# Mutating an antibody against a Planctomycetia EF-hand domain-containing protein

The target, an EF-hand domain-containing protein from Planctomycetia: MTTLAAPTTWVESIGALRLPSRSDRRLRELMDRNNEGRLSPDEREELESLVELSESMSLVRAEALRLLGRSPQ

The starting antibody Fv, numbered sequentially along each chain: VH: EVQLVESGGGLVQPGGSLRLSCAASGFTFSSYYMHWVRQAPGKGLEWLGEIDPEDGSTDYADSVKGRFTISADTSKNTAYLQMNSLRAEDTAVYYCARNRGPFPLRYFAYWGQGTLVTVSS VL: DIQMTQSPSSLSASVGDRVTITCRASQDVDSLLAWYQQKPGKAPKLLIYSPGVLASGVPSRFSGSGSGTDFTLTISSLQPEDFATYYCQQYISLPLTFGQGTKVEIK

Computed backbone of the complex, before any changes:
């Protein structure tokens, strides 16, 4: 495994990554439509893209918080 | 159509070896992590390990590390599980599974039908 | 390793009942939790991920909720085809771990 040294403040900024509020709102709207059976094919693609982004950010955030000695919330 | 088909299960004596195959079709094989999951009769699911077919990197559960080896042949779109030093507690249905997407978010939208391995004297 | 504990281990219910299954992680798994349905002799089927997104083709009577360590699968009105065993699975870290399963049976 290869490791790199990084400034603490850089790792802190990664730990603070969140979806912008409008994107988060859109994700929740699409999740609600999905769960109600009202997604179009285009909306399904949009949902899957936003979920992947959100979950990928959660994985990266969790690792940054671990490196800082914090738990994910 | 994404399809995963396991084969190679059977009856084997304790201490023996067996190689399982997972033939994949309907997707770009090298782009997705492949996983092996087993289920002992009447029991729950146990993740065994994964392979990234692109570079051959693997990870294993502690319960099988050192005894089981996962490999992939991208020219045949096939993943393998080599099982050595088999024990009675390895008796299970063995599934191969694939992530939903190419980014390694590790939940499994696609599963094979499973192949039974029985380890008995 | 993150241990996943489901409750109850089994339950009996009638068609039309509301069923709730819980899953608790030994460590915070954020929102990175999936649910599977498995019928006898069949492979598991992905039901829910993230932890409230229904997989394609899954009926709207299924719902998932929770975050952190406590998660719930709910079936709002149980149907004959829903009698199965349900598993939760965390995907925040390796090794991937599943709950022990909850068997839903006909009363």

All structures and binding changes here are computed predictions, with no measurement to confirm them.

## Mutant 1

The light chain gets tryptophan in place of Leu32, lysine in place of Leu54 and isoleucine in place of Tyr91. Leu32 rests against target Glu55, Ser58 and Leu59, Leu54's backbone hydrogen-bonds to target Asn34 and Asn35, and Tyr91 hydrogen-bonds to target Glu55. Do these mutations improve binding?

Prediction: No, they make it far worse. The mutant cannot be placed reliably on the target, so the cause stays open. The starting design remains the parent sequence.

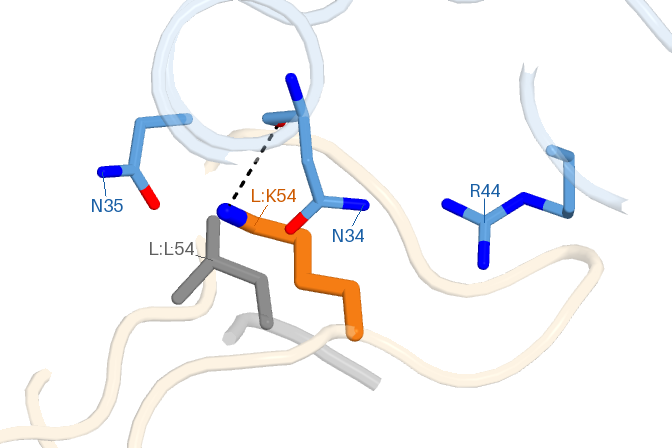
Lysine in place of light-chain Leu54 near target Asn34, Asn35 and Arg44, with the old side chain gray, the new one orange and the target blue. Each close-up shows one of several predicted models, with close polar atoms joined by dashes; some don't hold up in repeat predictions, and the text doesn't count them.

## Mutant 2

The light chain takes lysine in place of Leu32, tyrosine in place of Ser50 and threonine in place of Gly52. Leu32 lies against the target helix, Ser50 hydrogen-bonds to target Glu55, and Gly52's backbone bonds to target Asn35. Does this reduce binding?

Prediction: Yes, it reduces it. No dependable structure emerges, though crowding by the larger residues is one possibility.

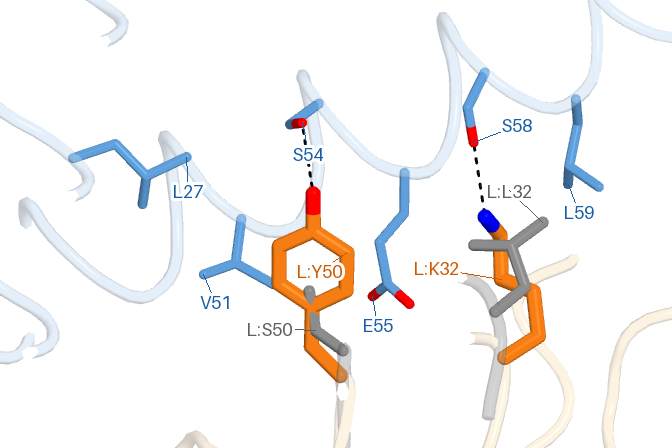
Light-chain Lys32 and Tyr50 near target Ser54, Glu55, Ser58 and Leu59.

## Mutant 3

Here we have tyrosine in place of heavy-chain Phe103, serine in place of light-chain Asp30 and aspartate in place of light-chain Gly52. Phe103 touches target Glu52 and Ser56, Asp30 forms a salt bridge with target Arg61, and Gly52 bonds to target Asn35. Should I expect a boost in binding?

Prediction: No, expect a steep decline. The binding geometry is uncertain. Serine cannot keep the salt bridge, which may be part of the cost.

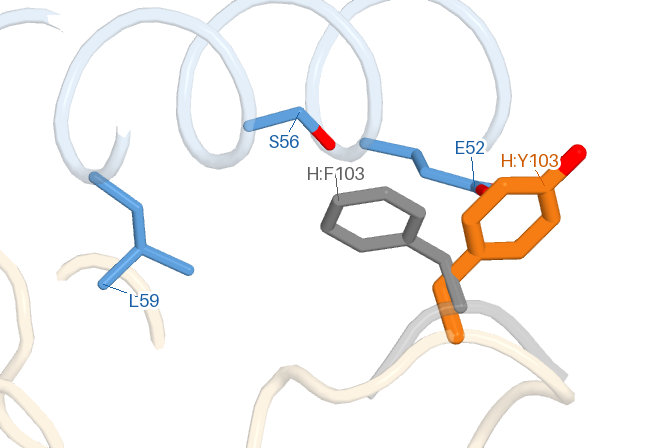
Heavy-chain Tyr103, laid onto the parent's pose, near target Glu52, Ser56 and Leu59.

## Mutant 4

This mutant has arginine in place of heavy-chain Leu105, which contacts target Glu52, Glu55 and Leu59. The light chain gets leucine in place of Tyr91, a partner of target Glu55, and valine in place of Ile92, which touches target Ala62. Does this confer improved recognition?

Prediction: No; recognition is about the same. Arg105 forms salt bridges with target Glu52 and Glu55, while Leu91 and Val92 only graze the target. The new charge pairs may offset the lost Tyr91 hydrogen bond. The parent sequence stays.

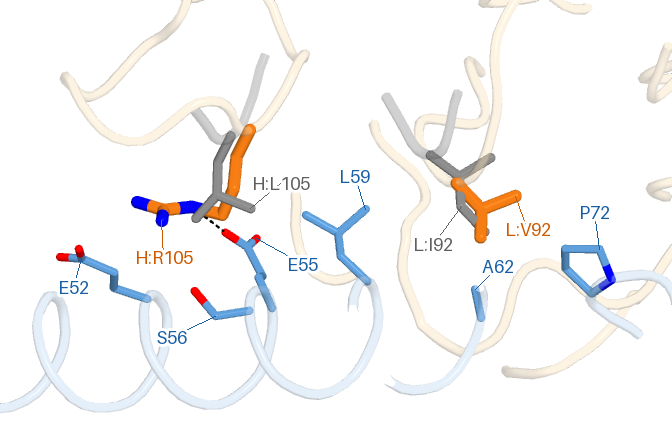
Heavy-chain Arg105 and light-chain Val92 near target Glu52, Glu55, Leu59 and Ala62.

## Mutant 5

The heavy chain gets lysine in place of Arg100, which pairs with target Glu48, and tyrosine in place of Phe103, beside target Glu52 and Ser56. The light chain gets phenylalanine in place of Leu32 and alanine in place of Leu54, which contact target Glu55 and Asn35 respectively. How does this look for binding?

Prediction: Poor; binding deteriorates. Without a trustworthy model of the complex, the contacts cannot say why.

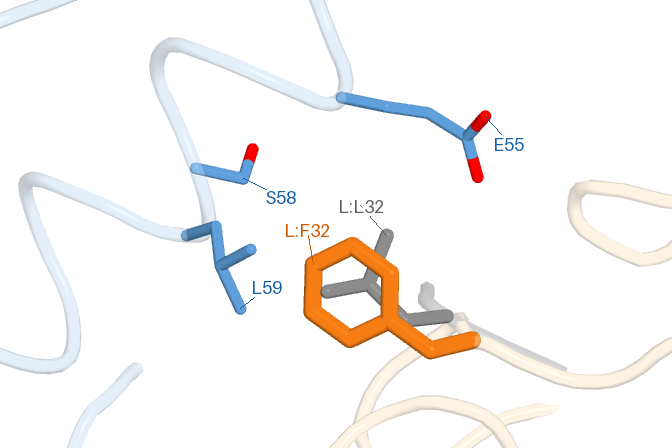
Light-chain Phe32 near target Glu55, Ser58 and Leu59.

## Mutant 6

The only mutation is phenylalanine in place of light-chain Leu32, which sits against target Glu55, Ser58 and Leu59. Does it reduce the antibody's affinity?

Prediction: Yes, it reduces it. The docking is again uncertain, but this time a single mutation is responsible. Both residues are hydrophobic, so the site probably selects for leucine's size and shape.

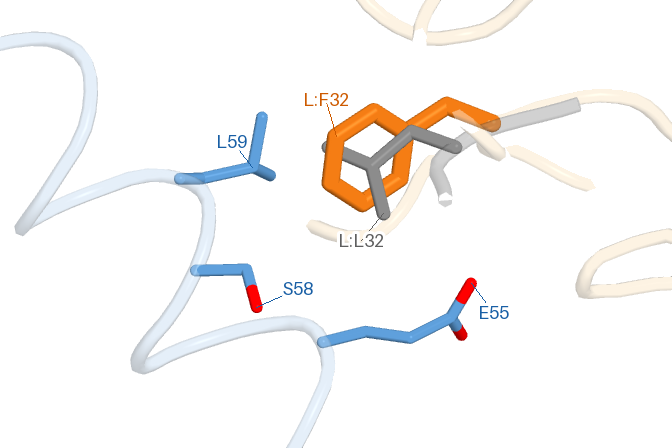
Phenylalanine in place of light-chain Leu32, beside target Glu55, Ser58 and Leu59.

## Mutant 7

Lysine goes in place of heavy-chain Arg100, the partner of target Glu48. The light chain takes alanine in place of both Tyr49 and Gly52, and serine in place of Tyr91; these contact target Val51, Asn35 and Glu55 respectively. Does this improve binding?

Prediction: No, it makes binding much worse. No convincing complex is found. Removing both tyrosine rings plausibly strips away useful contact surface.

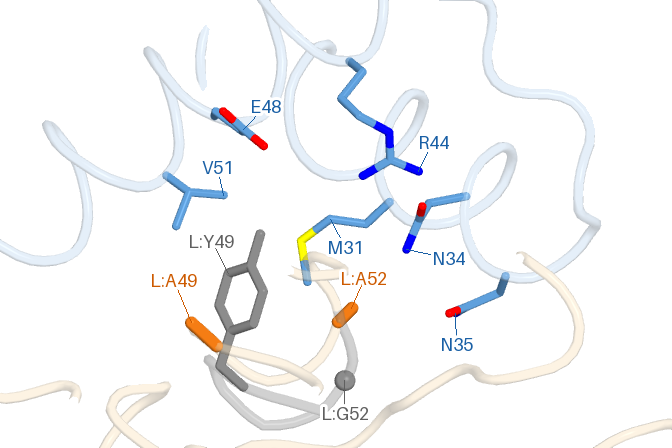
Light-chain Ala49 and Ala52 near target Asn35, Glu48 and Val51.

## Mutant 8

The heavy chain gets aspartate in place of Arg100, which pairs with target Glu48, and isoleucine in place of Leu105, which touches target Glu52, Glu55 and Leu59. Phenylalanine goes in place of light-chain Tyr49, next to target Val51. Does this reduce binding?

Prediction: Yes, it reduces it. Phe49 and Ile105 keep most of the old contacts, but Asp100 makes no lasting one. The likely problem is a negative charge facing an acidic surface.

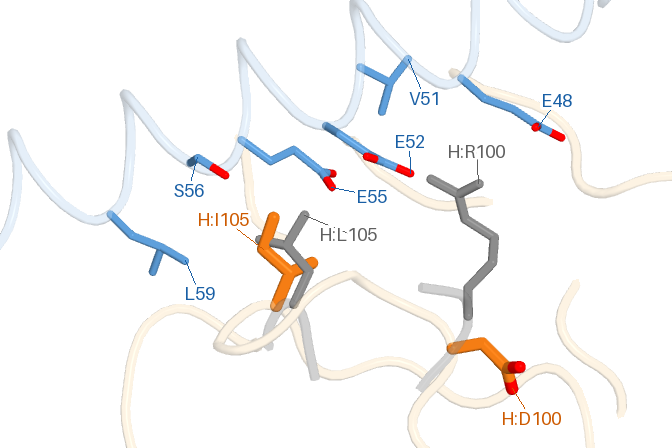
Heavy-chain Asp100 and Ile105 near target Glu48, Glu52, Glu55 and Leu59.

## Mutant 9

The light chain takes valine in place of Leu32, leucine in place of Val53 and histidine in place of Tyr91. The old residues touch the target around Ser58, Met31 and Glu55 respectively. Should I expect these to boost binding?

Prediction: No, expect a decline. The mutations look mild, yet the mutant has no well-defined position on the target, leaving the loss unexplained.

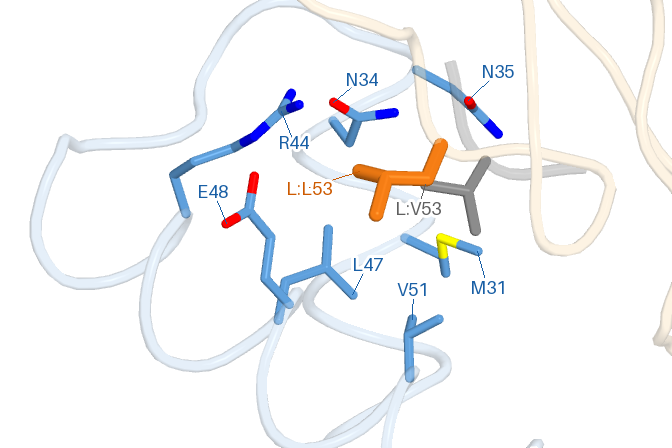
Light-chain Leu53 near target Met31, Leu47 and Val51.

## Mutant 10

This one puts arginine in place of heavy-chain Tyr107, a CDR-H3 residue that just brushes target Glu55. Does it confer improved recognition?

Prediction: Yes, recognition improves greatly. Arg107 forms a salt bridge with target Glu55. Light-chain Ser50 gives up its hydrogen bond to that glutamate, and light-chain Val53 gains contact with target Val51. A long, positive side chain appears to suit this acidic patch much better than tyrosine. This becomes the parent sequence.

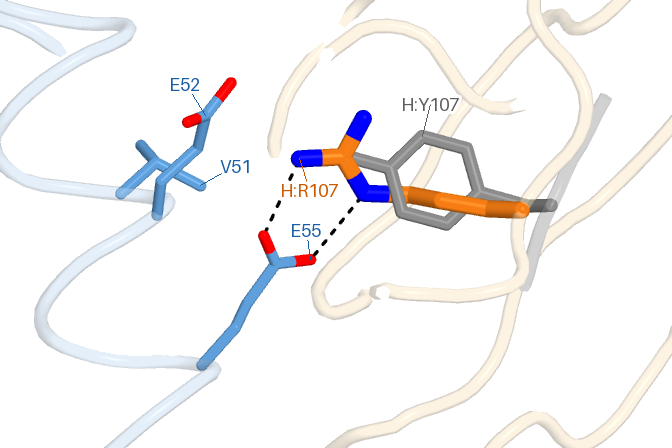
Heavy-chain Arg107 near target Val51, Glu52 and Glu55.

## Mutant 11

The heavy chain gets methionine in place of Arg100, paired with target Glu48, and glycine in place of Leu105, which lies on target Glu52, Glu55 and Leu59. Tyrosine goes in place of light-chain Ile92, beside target Ala62. How does this look for binding?

Prediction: Poor; binding weakens. Tyr92 reaches target Pro72 as well as Ala62, but Met100 has no stable partner and Gly105 hardly meets the helix. The lost charge and packing probably outweigh that gain.

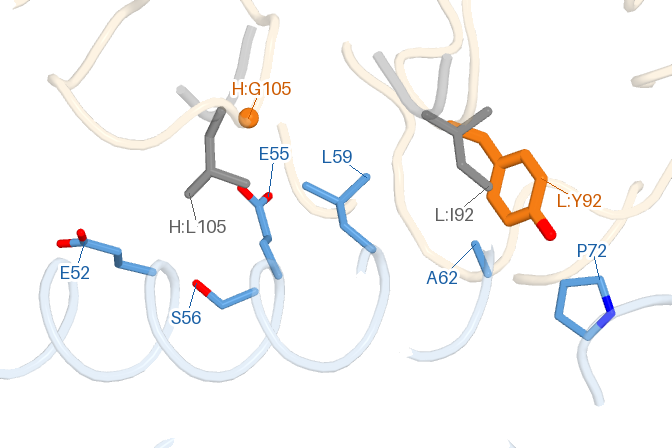
Heavy-chain Gly105 and light-chain Tyr92 near target Glu55, Leu59, Ala62 and Pro72.

## Mutant 12

The heavy chain takes valine in place of Phe103 and phenylalanine in place of Leu105, which together cover target Glu52, Glu55, Ser56 and Leu59. The light chain takes serine in place of Leu32, against the same helix, and lysine in place of Ser56, which skims target Arg44. Does this reduce affinity?

Prediction: Yes, it reduces it. Phe105 stays on the helix and Lys56 remains peripheral, but Val103 loses touch and Ser32 only grazes target Ser58. Shrinking these two hydrophobic side chains likely leaves gaps.

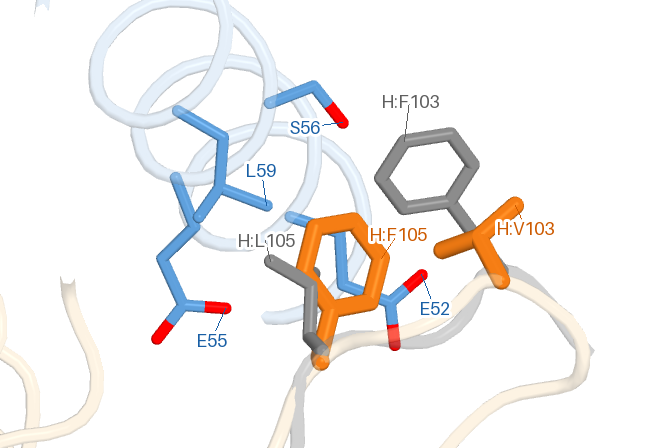
Heavy-chain Val103 and Phe105 near target Glu52, Glu55, Ser56 and Leu59.

## Mutant 13

The heavy chain gets tyrosine in place of Phe103, touching target Ser56, and isoleucine in place of Leu105, touching target Glu52, Glu55 and Leu59. Tyrosine also goes in place of light-chain Pro51, which has no regular target contact. Does this improve binding?

Prediction: Yes. Tyr103 meets target Ser56 and Leu59, Ile105 keeps Glu52 and Glu55, and Tyr51 lightly touches target Met31. Heavy-chain Arg100 loses its salt bridge in this model, so the contacts do not clearly explain the gain. All three mutations join the parent sequence.

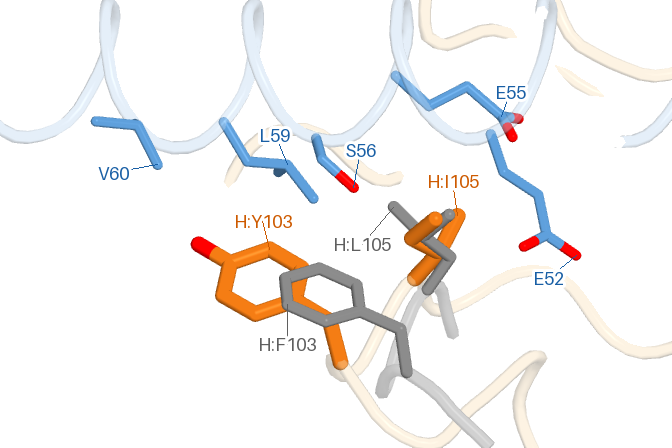
Heavy-chain Tyr103 and Ile105 near target Glu52, Glu55, Ser56 and Leu59.

## Mutant 14

The light chain takes histidine in place of Ser50, isoleucine in place of Val53, valine in place of Ile92 and isoleucine in place of Ser93. Ser50 touches target Glu55, Val53 target Met31 and Val51, and Ile92 target Ala62 and Pro72; Ser93 has no consistent partner. Does this reduce binding?

Prediction: No, it increases it. His50 hydrogen-bonds to target Glu55 while leaning on Met31, and Ile53 contacts target Met31 and Leu47. Val92 makes only slight contact and Ile93 nothing steady, so the gain probably comes from CDR-L2 fitting more closely around the methionine. All four are carried forward.

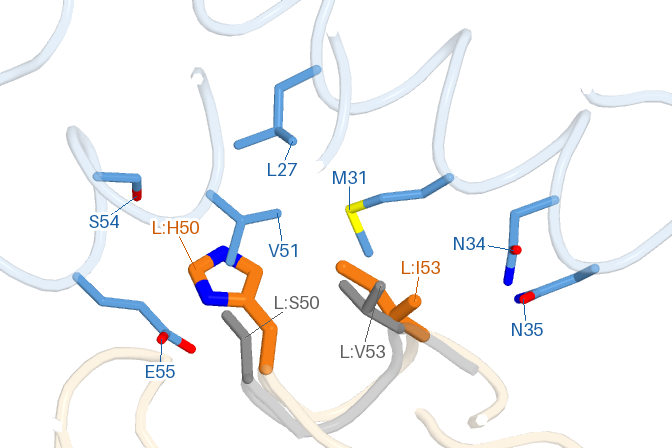
Light-chain His50 and Ile53 near target Met31, Val51 and Glu55.

## Mutant 15

This mutant puts serine back in place of light-chain His50, which spans target Met31 and Glu55. Should I expect it to boost binding?

Prediction: No, expect a decline. Ser50 scarcely reaches Glu55, light-chain Tyr51 loses target Met31, and light-chain Asp28 no longer rests against target Pro72 and Gln73. Histidine matters in its own right, probably because it offers both a hydrogen bond and a ring for packing.

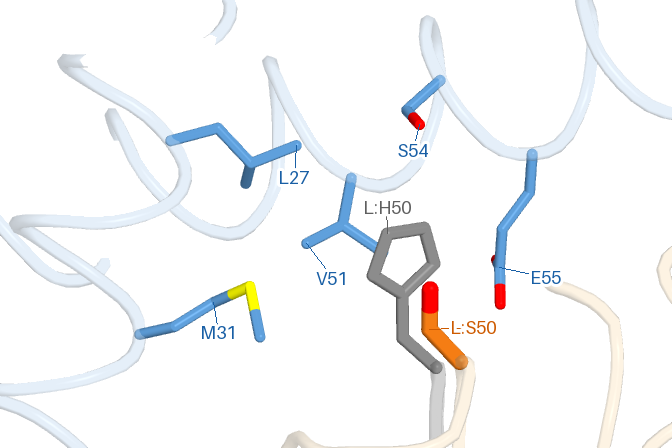
Light-chain Ser50 near target Met31, Val51 and Glu55.

## Mutant 16

The heavy chain gets phenylalanine in place of both Arg100, which now pairs with target Glu48 and Glu52, and Tyr103, now in faint contact with target Glu52 and Ser56. The light chain gets serine in place of His50 and alanine in place of Ile53, which together cover target Met31, Leu47 and Glu55. Does this confer improved recognition?

Prediction: No, recognition worsens sharply. Both phenylalanines touch the target, but the Arg100 salt bridges and His50 hydrogen bond are gone. Ala53 misses target Leu47, and the light-chain backbone lets go of target Asn35. Losses on both chains probably add up.

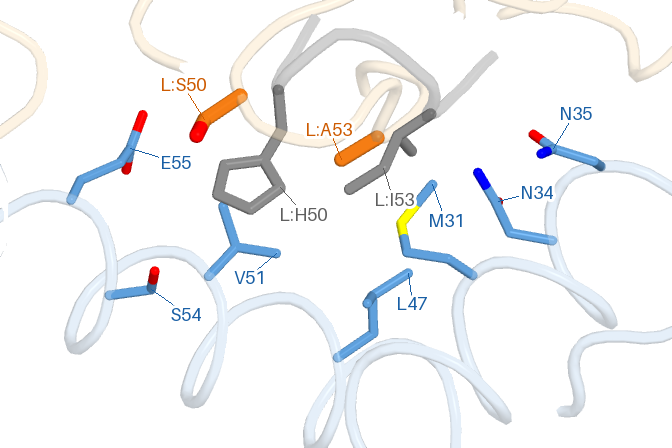
Light-chain Ser50 and Ala53 near target Met31, Asn35, Leu47 and Glu55.

## Mutant 17

Lysine goes in place of heavy-chain Ile105, which lies on target Glu52 and Glu55. The light chain takes tyrosine in place of Asp28, asparagine in place of Leu54 and tryptophan in place of Val92. Asp28 hydrogen-bonds to target Pro72 and Gln73, Leu54 holds target Asn34 and Asn35, and Val92 skims target Leu59 and Ala62. How does this look for binding?

Prediction: Very poor; binding deteriorates badly. Trp92 gains contact with target Ser58, Ala62 and Pro72, but Tyr28 and Asn54 lose the hydrogen bonds at either edge of the interface. Lys105 forms no salt bridge, suggesting that positive charge helps only when well placed.

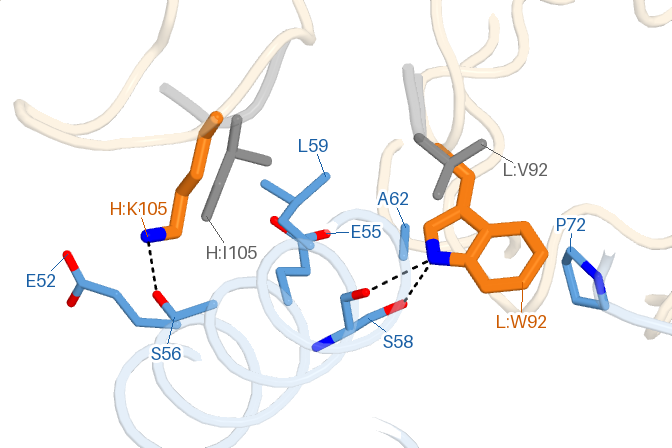
Light-chain Trp92 and heavy-chain Lys105 near target Glu55, Ser58, Leu59, Ala62 and Pro72.

## Mutant 18

The sole mutation is tyrosine in place of light-chain Leu32, which nestles against target Glu55, Ser58 and Leu59. Does it reduce affinity?

Prediction: Yes, it reduces it. Tyr32 hydrogen-bonds to target Ser54 but leaves Leu59. Light-chain Asp30 loses its bond to target Ser58, and light-chain His50 comes off target Met31. As with phenylalanine, the ring probably fits less well than leucine, and here it seems to unsettle neighboring contacts.

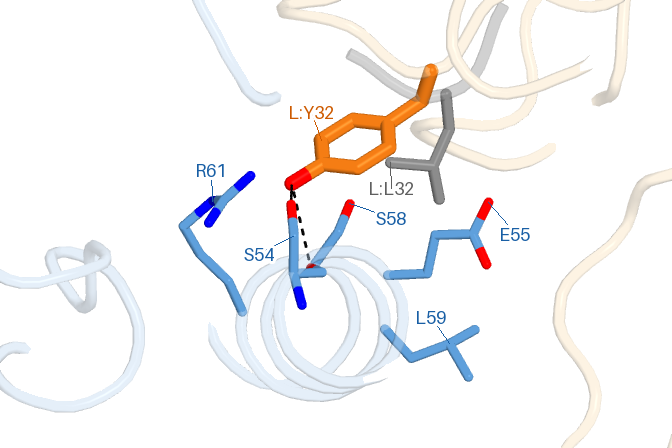
Light-chain Tyr32 near target Ser54, Glu55, Ser58 and Leu59.

## What this target wants

The best design is mutant 14, predicted to bind far better than the start, with a confidently modelled interface. It carries heavy-chain Tyr103, Ile105 and Arg107, and light-chain His50, Tyr51, Ile53, Val92 and Ile93.

Its sequence: VH: EVQLVESGGGLVQPGGSLRLSCAASGFTFSSYYMHWVRQAPGKGLEWLGEIDPEDGSTDYADSVKGRFTISADTSKNTAYLQMNSLRAEDTAVYYCARNRGPYPIRRFAYWGQGTLVTVSS VL: DIQMTQSPSSLSASVGDRVTITCRASQDVDSLLAWYQQKPGKAPKLLIYHYGILASGVPSRFSGSGSGTDFTLTISSLQPEDFATYYCQQYVILPLTFGQGTKVEIK

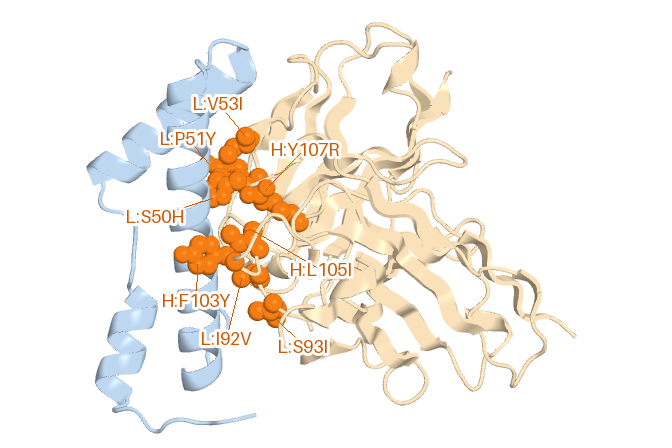
The final complex, with the target pale blue, the antibody pale orange and the side chains that differ from the start as orange spheres.

The predictions favor well-placed positive charge against the target's acidic helix. Heavy-chain Arg107, the clearest single gain, pairs with target Glu55, and heavy-chain Arg100 pairs with Glu48 and Glu52. Around these, heavy-chain Ile105 supplies packing, while light-chain Tyr49, His50 and Tyr91 supply hydrogen bonds.

They also favor hydrophobic side chains of the right size: light-chain Leu32 against target Ser58 and Leu59, and light-chain His50, Tyr51 and Ile53 around target Met31. The edges are polar. The backbone of light-chain Gly52 and Leu54 holds the target's Asn34 and Asn35 patch, light-chain Asp30 pairs with target Arg61, and light-chain Gln27 and Asp28 hold the target's tail.

The predictions argue against an aromatic ring at light-chain position 32 or a return to serine at light-chain position 50, each of which loses ground alone. Every mutant that replaces heavy-chain Arg100 or light-chain Gly52 or Leu54 also fares worse, though always alongside other mutations, so the case for keeping those is less direct.